# Fitting a helical minibinder to the surface of aq_041

The UPF0102 protein aq_041, from Aquificaceae, poses a problem of mixed chemistry. At this site, aliphatic and aromatic side chains from a helix, a strand and nearby loops lie among charged residues and exposed backbone. A binder has to cover nonpolar surface while accommodating polar groups that would otherwise bond to water.

Target sequence: MKGREYEDLAARYLKSKGYQILGRNLRSPYGEIDILAEFEGRKVIVEVKGSETFFPAEKVTPHKLSKIIRTAYEVLGEEPFSIEVVVVYRGKVYHYKDLGLEL

Starting minibinder, 93 residues: QSASEIIDYLFIRLIREIKKIMGKKLSEEELEKAFKKSKEEVKEIAKAIKALKKKSSDDDDDDDDDDADDILDDWLIILKWFFRQYRWRLRRQ

Computed backbone of the complex, before any changes:
Amino acid sequence: MKGREYEDLAARYLKSKGYQILGRNLRSPYGEIDILAEFEGRKVIVEVKGSETFFPAEKVTPHKLSKIIRTAYEVLGEEPFSIEVVVVYRGKVYHYKDLGLEL
Amino acid sequence: QSASEIIDYLFIRLIREIKKIMGKKLSEEELEKAFKKSKEEVKEIAKAIKALKKKSSDDDDDDDDDDADDILDDWLIILKWFFRQYRWRLRRQ
């Protein structure tokens, strides 16, 4: 399963939970965002991880997190946002609303 | 214990401390004070990381200084983001 297929599964999962997908693969000079969504009136940045072999237990590093935040500021301006992580592992979806820092 | 493992530990500890602050009901004045204190902690952590890397390499390599500055920039952005999220929550209450 390739990265786009993982993002497709993540997007379908998020829609099934009441998220509205606003954009995907948004880029800035600082980095990129996999999914921009809205849930209960709040903007949500969702990072997608996927694997067929080993559960991707890698934490979102501080450097990656800073790039996500900078890119979100370019896209959203002063709007508040949350950061969540979706892991797609062997077709199963794991959703972490706490930045994925505790994976 | 490697420098990378120490840096990871310090980041996780910082985030846990910030989350504890965000779990309290703070006035705007108390929040600003906590934010300033947290910024000083990040600066001290960056200085400690710079000192740790110099002891291990024991040379005049400017790359070690740049790494500490990059950590400082990244962690301050993350810190500012956390406190911004808290202020938005307060305004909804």
């Amino acid at each position: 399963m390739k990265g786009r297929e993982y993002e497709d599964l993540a997007a379908r999962y998020l829609k099934s939970k009441g998220y509205q997908i606003l954009g995907r693969n948004l880029r800035s000079p600082y980095g990129e965002i996999d999914i921009l969504a809205e849930f209960e009136g709040r903007k949500v940045i969702v990072e997608v991880k996927g694997s067929e072999t080993f559960f991707p237990a890698e934490k979102v590093t501080p450097h990656k997190l800073s790039k996500i935040i900078r890119t979100a500021y370019e896209v959203l301006g002063e709007e508040p946002f949350s950061i969540e992580v979706v892991v797609v592992y062997r077709g199963k979806v794991y959703h972490y609303k706490d930045l994925g820092l505790e994976l | 214990q490697s420098a990378s493992e120490i840096i990871d530990y310090l980041f996780i500890r910082l985030i846990r401390e910030i989350k504890k602050i965000m779990g309290k009901k703070l006035s705007e004045e108390e929040l600003e004070k906590a934010f300033k204190k947290s910024k000083e902690e990040v600066k001290e952590i960056a200085k400690a990381i710079k000192a740790l890397k110099k002891k291990s390499s024991d040379d005049d390599d400017d790359d070690d200084d740049d790494d500490a500055d990059d950590i400082l920039d990244d962690w301050l952005i993350i810190l500012k983001w956390f406190f911004r999220q808290y202020r938005w929550r307060l305004r909804r209450q």

The binder's third helix lies across the site, from target Pro62 to the loop around target Pro80, while its first helix reaches the target's C-terminal tail. All structures here are modelled, and each effect reflects a computed assessment of the interface rather than a measurement.

## The third helix and the target's hydrophobic patch

The first mutant combines Phe82→Gln and Arg84→Pro, and its predicted binding is weaker than that of the starting design. Binder Phe82 rests on target Leu99, whereas the glutamine meets target Leu101. Binder Arg84 hydrogen-bonds to the backbone of target Glu78, but the proline finds no lasting partner. Proline also disrupts helices, which may explain why the binder shifts and loses hydrophobic contacts elsewhere.

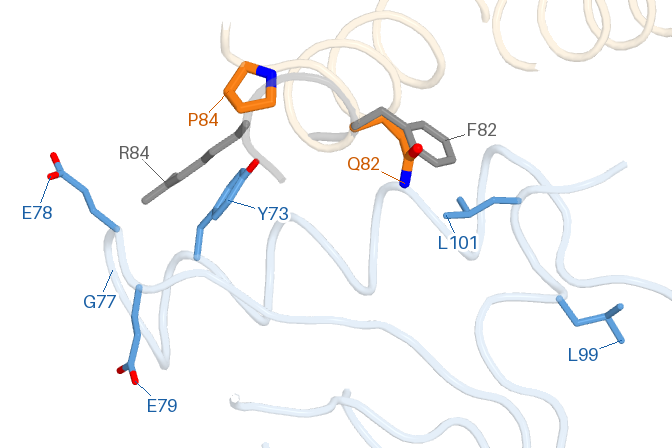
Arg84→Pro and Phe82→Gln, with old side chains in gray, new ones in orange and target residues, including Glu78, Leu99 and Leu101, in blue. The close-ups each come from a single predicted structure, whose polar contacts are dashed; the text counts only contacts that most of the models share.

With Ile77→Val and Trp81→Tyr, predicted binding is essentially unchanged. The valine keeps the isoleucine's contacts with target Ile69 and Arg70 and adds Ser66. The tyrosine gives up target Ser82 and Leu99 but still covers the patch formed by Ile69, Phe81 and Ile83, and hydrogen-bonds to the Phe81 backbone. The smaller side chains appear to preserve the essential packing, and the starting design remains the current lead.

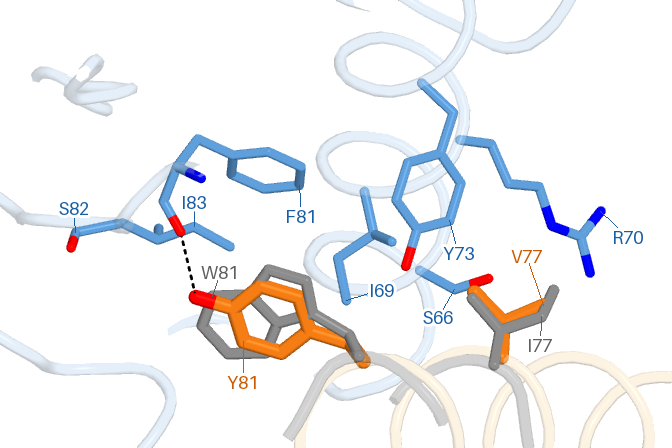
Trp81→Tyr and Ile77→Val beside target Ser66, Ile69, Arg70, Phe81 and Ile83.

Pairing Asp73→Glu with Trp81→Tyr also leaves expected affinity about level. Binder Asp73 only grazes target Arg70, while the longer glutamate forms a salt bridge with it. The tyrosine covers the same patch, this time without the backbone hydrogen bond, and binder Ile78 loses target Ile69. Gains and losses may simply cancel.

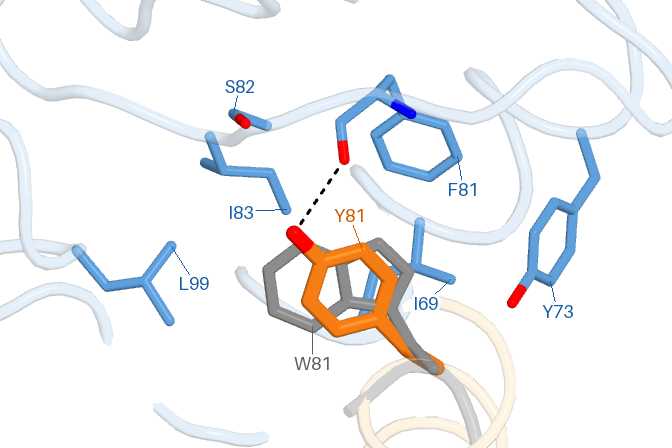
Trp81→Tyr among target Ile69, Tyr73, Phe81, Ile83 and Leu99.

## Contacts from the first and third helices

Lys19→Asn with Asp73→Trp is expected to reduce affinity sharply. In the binder's first helix, Lys19 forms salt bridges with target Asp98 and Glu102; the neutral asparagine instead lies against target Leu103. The tryptophan, like the aspartate before it, hardly reaches target Arg70. Lost charge pairing and a large ring with little to cover are both plausible costs.

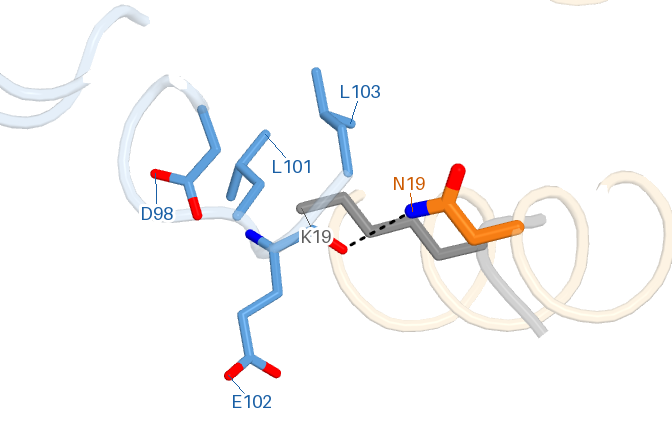
Lys19→Asn near target Asp98, Leu101, Glu102 and Leu103.

For Phe11→Ala together with Arg84→Val, predicted binding is much weaker. Binder Phe11 covers target Pro62, and binder Arg84 holds the backbone of target Glu78. Neither short replacement keeps a steady contact. The binder thus loses a hold at each end of the site, which probably outweighs the few contacts gained elsewhere.

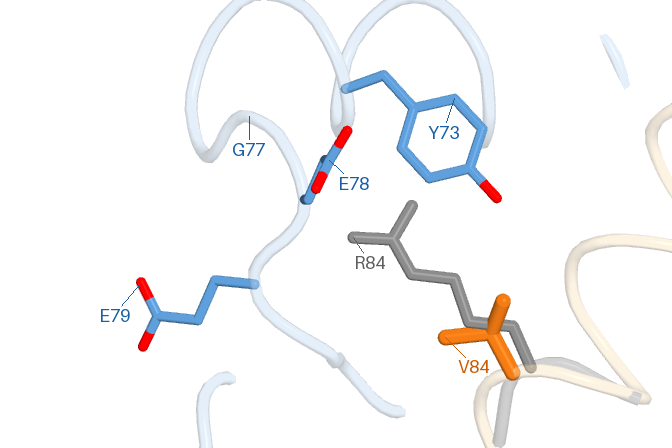
Arg84→Val opposite target Tyr73, Gly77, Glu78 and Glu79.

The mutant carrying Ile15→Phe and Ile78→His has far weaker predicted binding. In the current lead, Ile15 touches target Leu101, and Ile78 sits among target Pro62, Leu65 and Ile69. The mutant cannot be placed reliably, so its contacts are unknown. A polar imidazole may fit poorly in that nonpolar hollow, although the bulkier phenylalanine could also interfere.

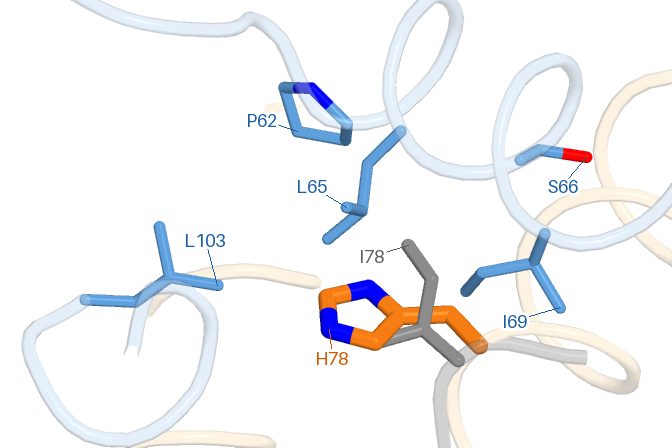
Ile78→His with target Pro62, Leu65, Ser66, Ile69 and Leu103.

## The rim of the interface

Lys80→Asp and Arg92→Asn, both in the third helix, are together expected to enhance affinity. Binder Lys80 has no steady partner, whereas the aspartate accepts a hydrogen bond from target Tyr73. That tyrosine also gains contacts with binder Ile77 and the backbone of binder Trp81. Meanwhile, the asparagine makes no lasting contact but removes a positive charge close to target Arg42. The new bond, the relief of repulsion or both could be responsible, and this mutant becomes the current lead.

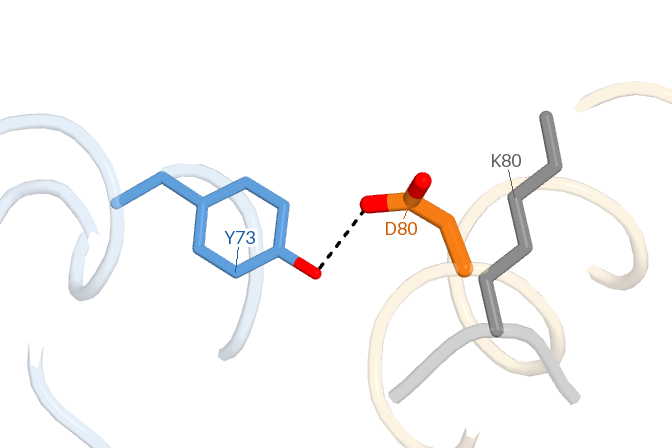
Lys80→Asp next to target Tyr73.

On this new background, Ile12→Leu with Trp75→Val makes predicted binding much weaker. Binder Ile12 merely brushes target Leu103, as binder Trp75 does target Pro62, and neither replacement holds a contact. Binder Phe82 also loses target Leu101, but such small changes do not explain so large a drop.

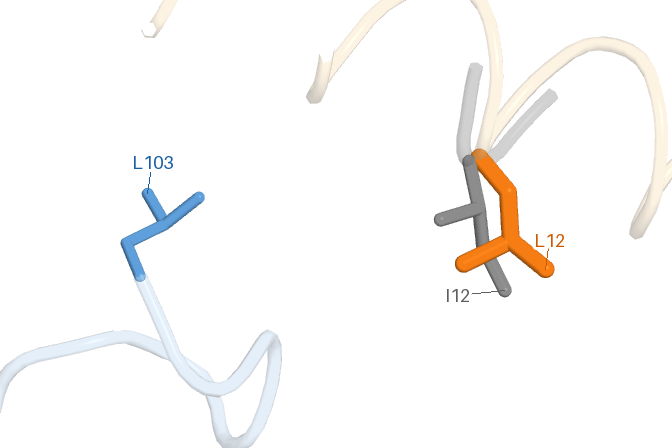
Ile12→Leu beside target Leu103.

## The nonpolar face of the third helix

Trp81→Met plus Arg84→Ala is expected to reduce affinity. Methionine keeps the tryptophan's contacts with target Ile69, Phe81 and Ile83 and even reaches Leu99. Alanine, however, cannot lie against target Tyr73 as Arg84 does in the current lead, and the binder shifts. A flexible chain may position the helix less firmly than a ring, or the missing arginine may be the main cost.

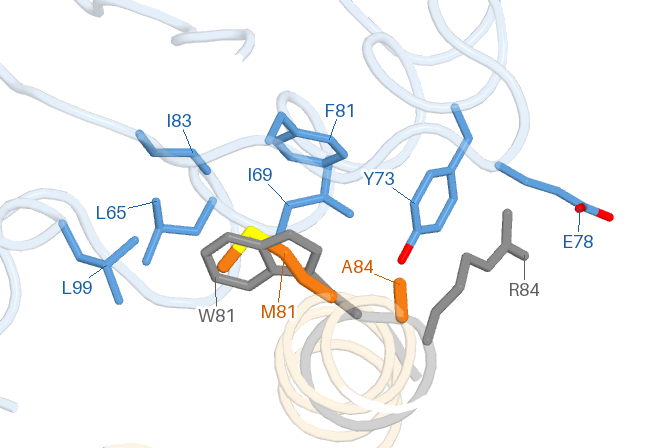
Trp81→Met and Arg84→Ala with target Ile69, Tyr73, Phe81, Ile83 and Leu99.

When Asp73→Glu accompanies Phe82→Tyr, predicted binding is weaker. The glutamate again turns a glancing contact with target Arg70 into a salt bridge, and the tyrosine meets target Leu101 just as the phenylalanine does. Elsewhere, binder Phe11 loses target Pro62, and binder Ile77 trades target Ser66 and Tyr73 for Ile69. The added hydroxyl may be awkward in nonpolar surroundings, disturbing more than the salt bridge repays.

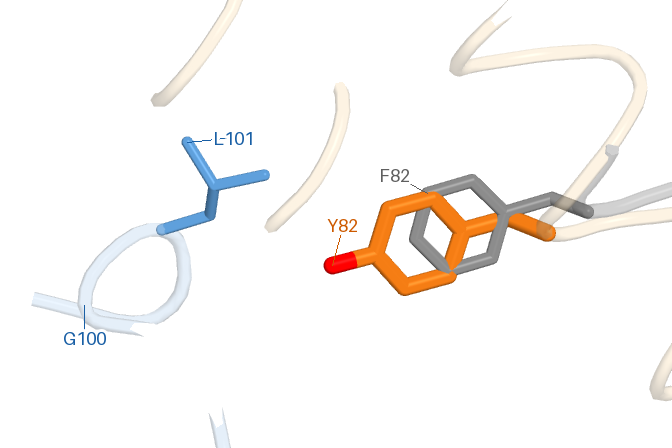
Phe82→Tyr near target Gly100 and Leu101.

Lys19→Met combined with Ile78→Glu gives far weaker predicted binding. In the current lead, Lys19 lies against target Leu101 and hydrogen-bonds to its backbone, while Ile78 occupies the hollow beside target Leu65. No dependable arrangement emerges for the mutant. Burying a carboxylate there would probably be costly, and a methionine side chain cannot supply the lysine's hydrogen bond.

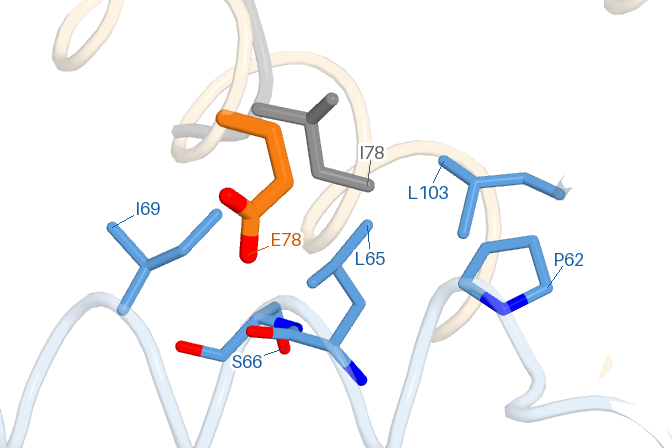
Ile78→Glu, overlaid on the earlier design's pose, with target Pro62, Leu65 and Ile69.

Ile77→Trp and Trp88→Met make no appreciable difference to expected affinity. The new tryptophan retains target Arg70 and Tyr73 but not Ser66, and the methionine abandons the old ring's contact with target Pro80. Binder Gln85 takes up that proline and exchanges its hydrogen bond to target Arg42 for one to the target's Phe81 backbone, which may compensate. Neither replacement is kept.

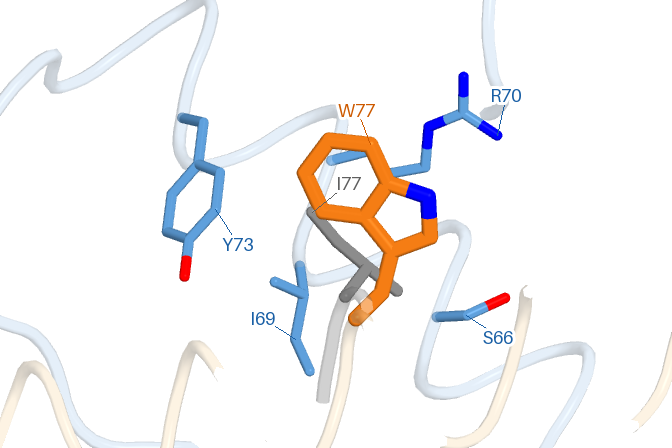
Ile77→Trp alongside target Ser66, Ile69, Arg70 and Tyr73.

## The target's tail and the neighbouring hollow

Introducing Ile15→Met and Ile78→Met is expected to reduce affinity. Binder Met15 settles against target Leu101, which the isoleucine only skims. Binder Met78, though, keeps target Leu65 while losing Pro62 and Ile69, and binder Gln85 loses its bond to target Arg42. Hydrophobicity alone seems insufficient here, and the branched shape of isoleucine may fill the hollow better.

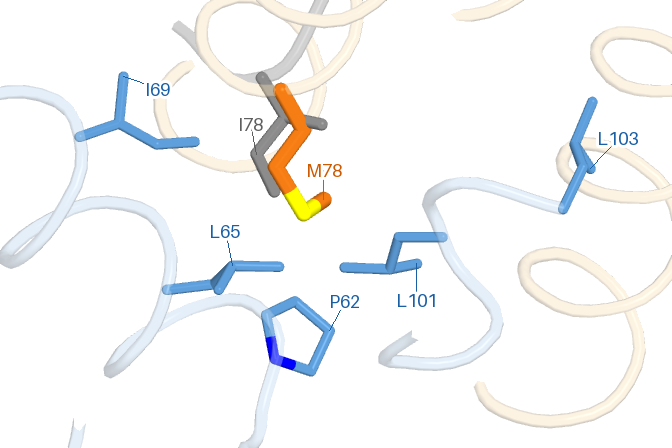
Ile78→Met among target Pro62, Leu65, Ile69, Leu101 and Leu103.

With Lys19→Ile and Ile78→Tyr, predicted binding becomes much weaker. Binder Ile19 lacks the lysine's backbone hydrogen bond to target Leu101 and scarcely reaches that residue. The tyrosine keeps target Leu65 but leaves Pro62 and Ile69, extending instead to Leu103 and the Gly100 backbone. Binder Phe11 also comes off target Pro62. The ring may be too long for the hollow, though its effect cannot be separated from the loss of the lysine.

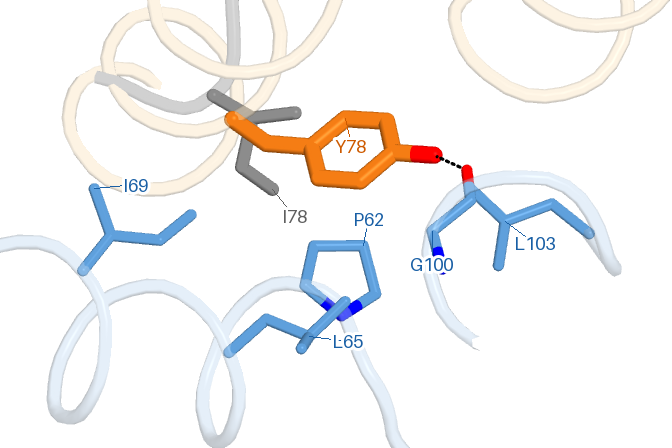
Ile78→Tyr with target Pro62, Leu65, Ile69, Gly100 and Leu103.

## Polar groups along the target's helix

Asp73→Glu and Trp81→Tyr return, now alongside binder Asp80 and Asn92, and predicted binding is stronger. The glutamate forms the salt bridge to target Arg70 that aspartate misses. The tyrosine preserves the tryptophan's packing against target Ile69, Phe81 and Ile83 and adds a hydrogen bond to the Phe81 backbone, as does binder Gln85. Since this pair is neutral in the starting design, its benefit appears to depend on context, perhaps on how the contacts with target Tyr73 seat the helix. Both replacements join the current lead.

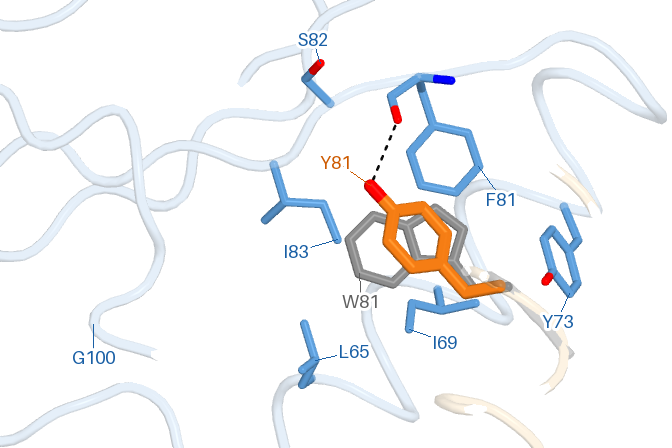
Trp81→Tyr surrounded by target Ile69, Tyr73, Phe81, Ser82 and Ile83.

Asp74→Lys with Arg84→Thr is expected to reduce affinity greatly. Binder Asp74 hydrogen-bonds to target His63 and Ser66; the lysine touches both but bonds only to the histidine, and brings positive charge toward target Arg70. Binder Arg84 lies along target Tyr73 and bonds to the target's Gly77 backbone, whereas threonine makes only slight contact with the ring. The backbone of binder Tyr81 also loses its bond to target Tyr73, so the drop probably reflects a weakened polar network.

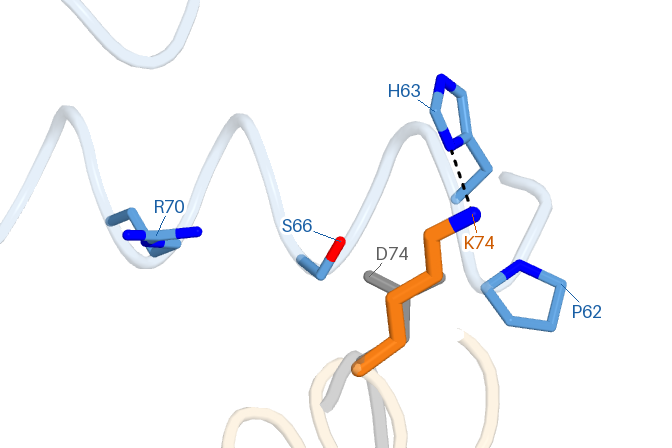
Asp74→Lys facing target Pro62, His63, Ser66 and Arg70.

## The interface as a whole

The best design overall carries Asp73→Glu, Lys80→Asp, Trp81→Tyr and Arg92→Asn. Its predicted binding is stronger than that of the starting design, and its interface is modelled with confidence.

Final sequence: QSASEIIDYLFIRLIREIKKIMGKKLSEEELEKAFKKSKEEVKEIAKAIKALKKKSSDDDDDDDDDDADDILEDWLIILDYFFRQYRWRLRNQ

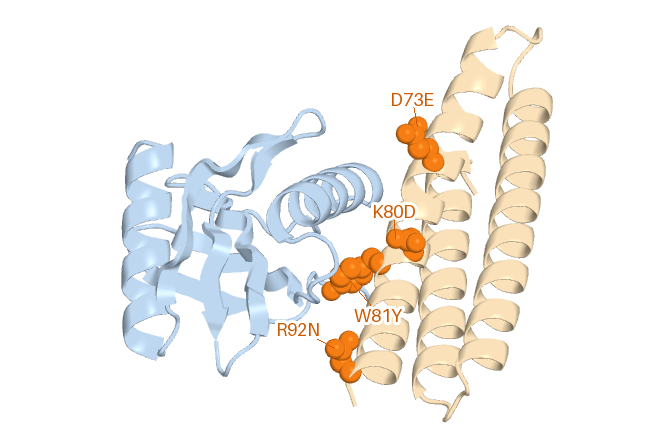
The final complex, with the target in pale blue, the binder in pale orange and side chains that differ from the start as orange spheres.

Because the replacements come in pairs, preferences at single positions are inferences. At the centre, the predictions favor a branched aliphatic residue, binder Ile78, against target Pro62 and Leu65, and an aromatic ring at binder position 81 over target Ile69, Phe81 and Ile83. Tyrosine there can also bond to the backbone. Binder position 77 tolerates nonpolar side chains of quite different sizes, while Phe11, Ile15 and Lys19 of the first helix cover the target's tail.

Around this core, the predictions favor acidic binder residues facing the target's helix: Glu73 for target Arg70, Asp74 for target His63 and Ser66, and Asp80 for target Tyr73. They also favor the long polar side chains of binder Arg84 and Gln85, which reach the target's loop backbone, and a neutral residue at binder position 92 near target Arg42. They argue against polar, charged or bulky residues at binder position 78, against shortening its Arg84 or reversing the charge of its Asp74, and against assuming that lightly engaged binder residues such as Ile12, Trp75 and Phe82 are free to change.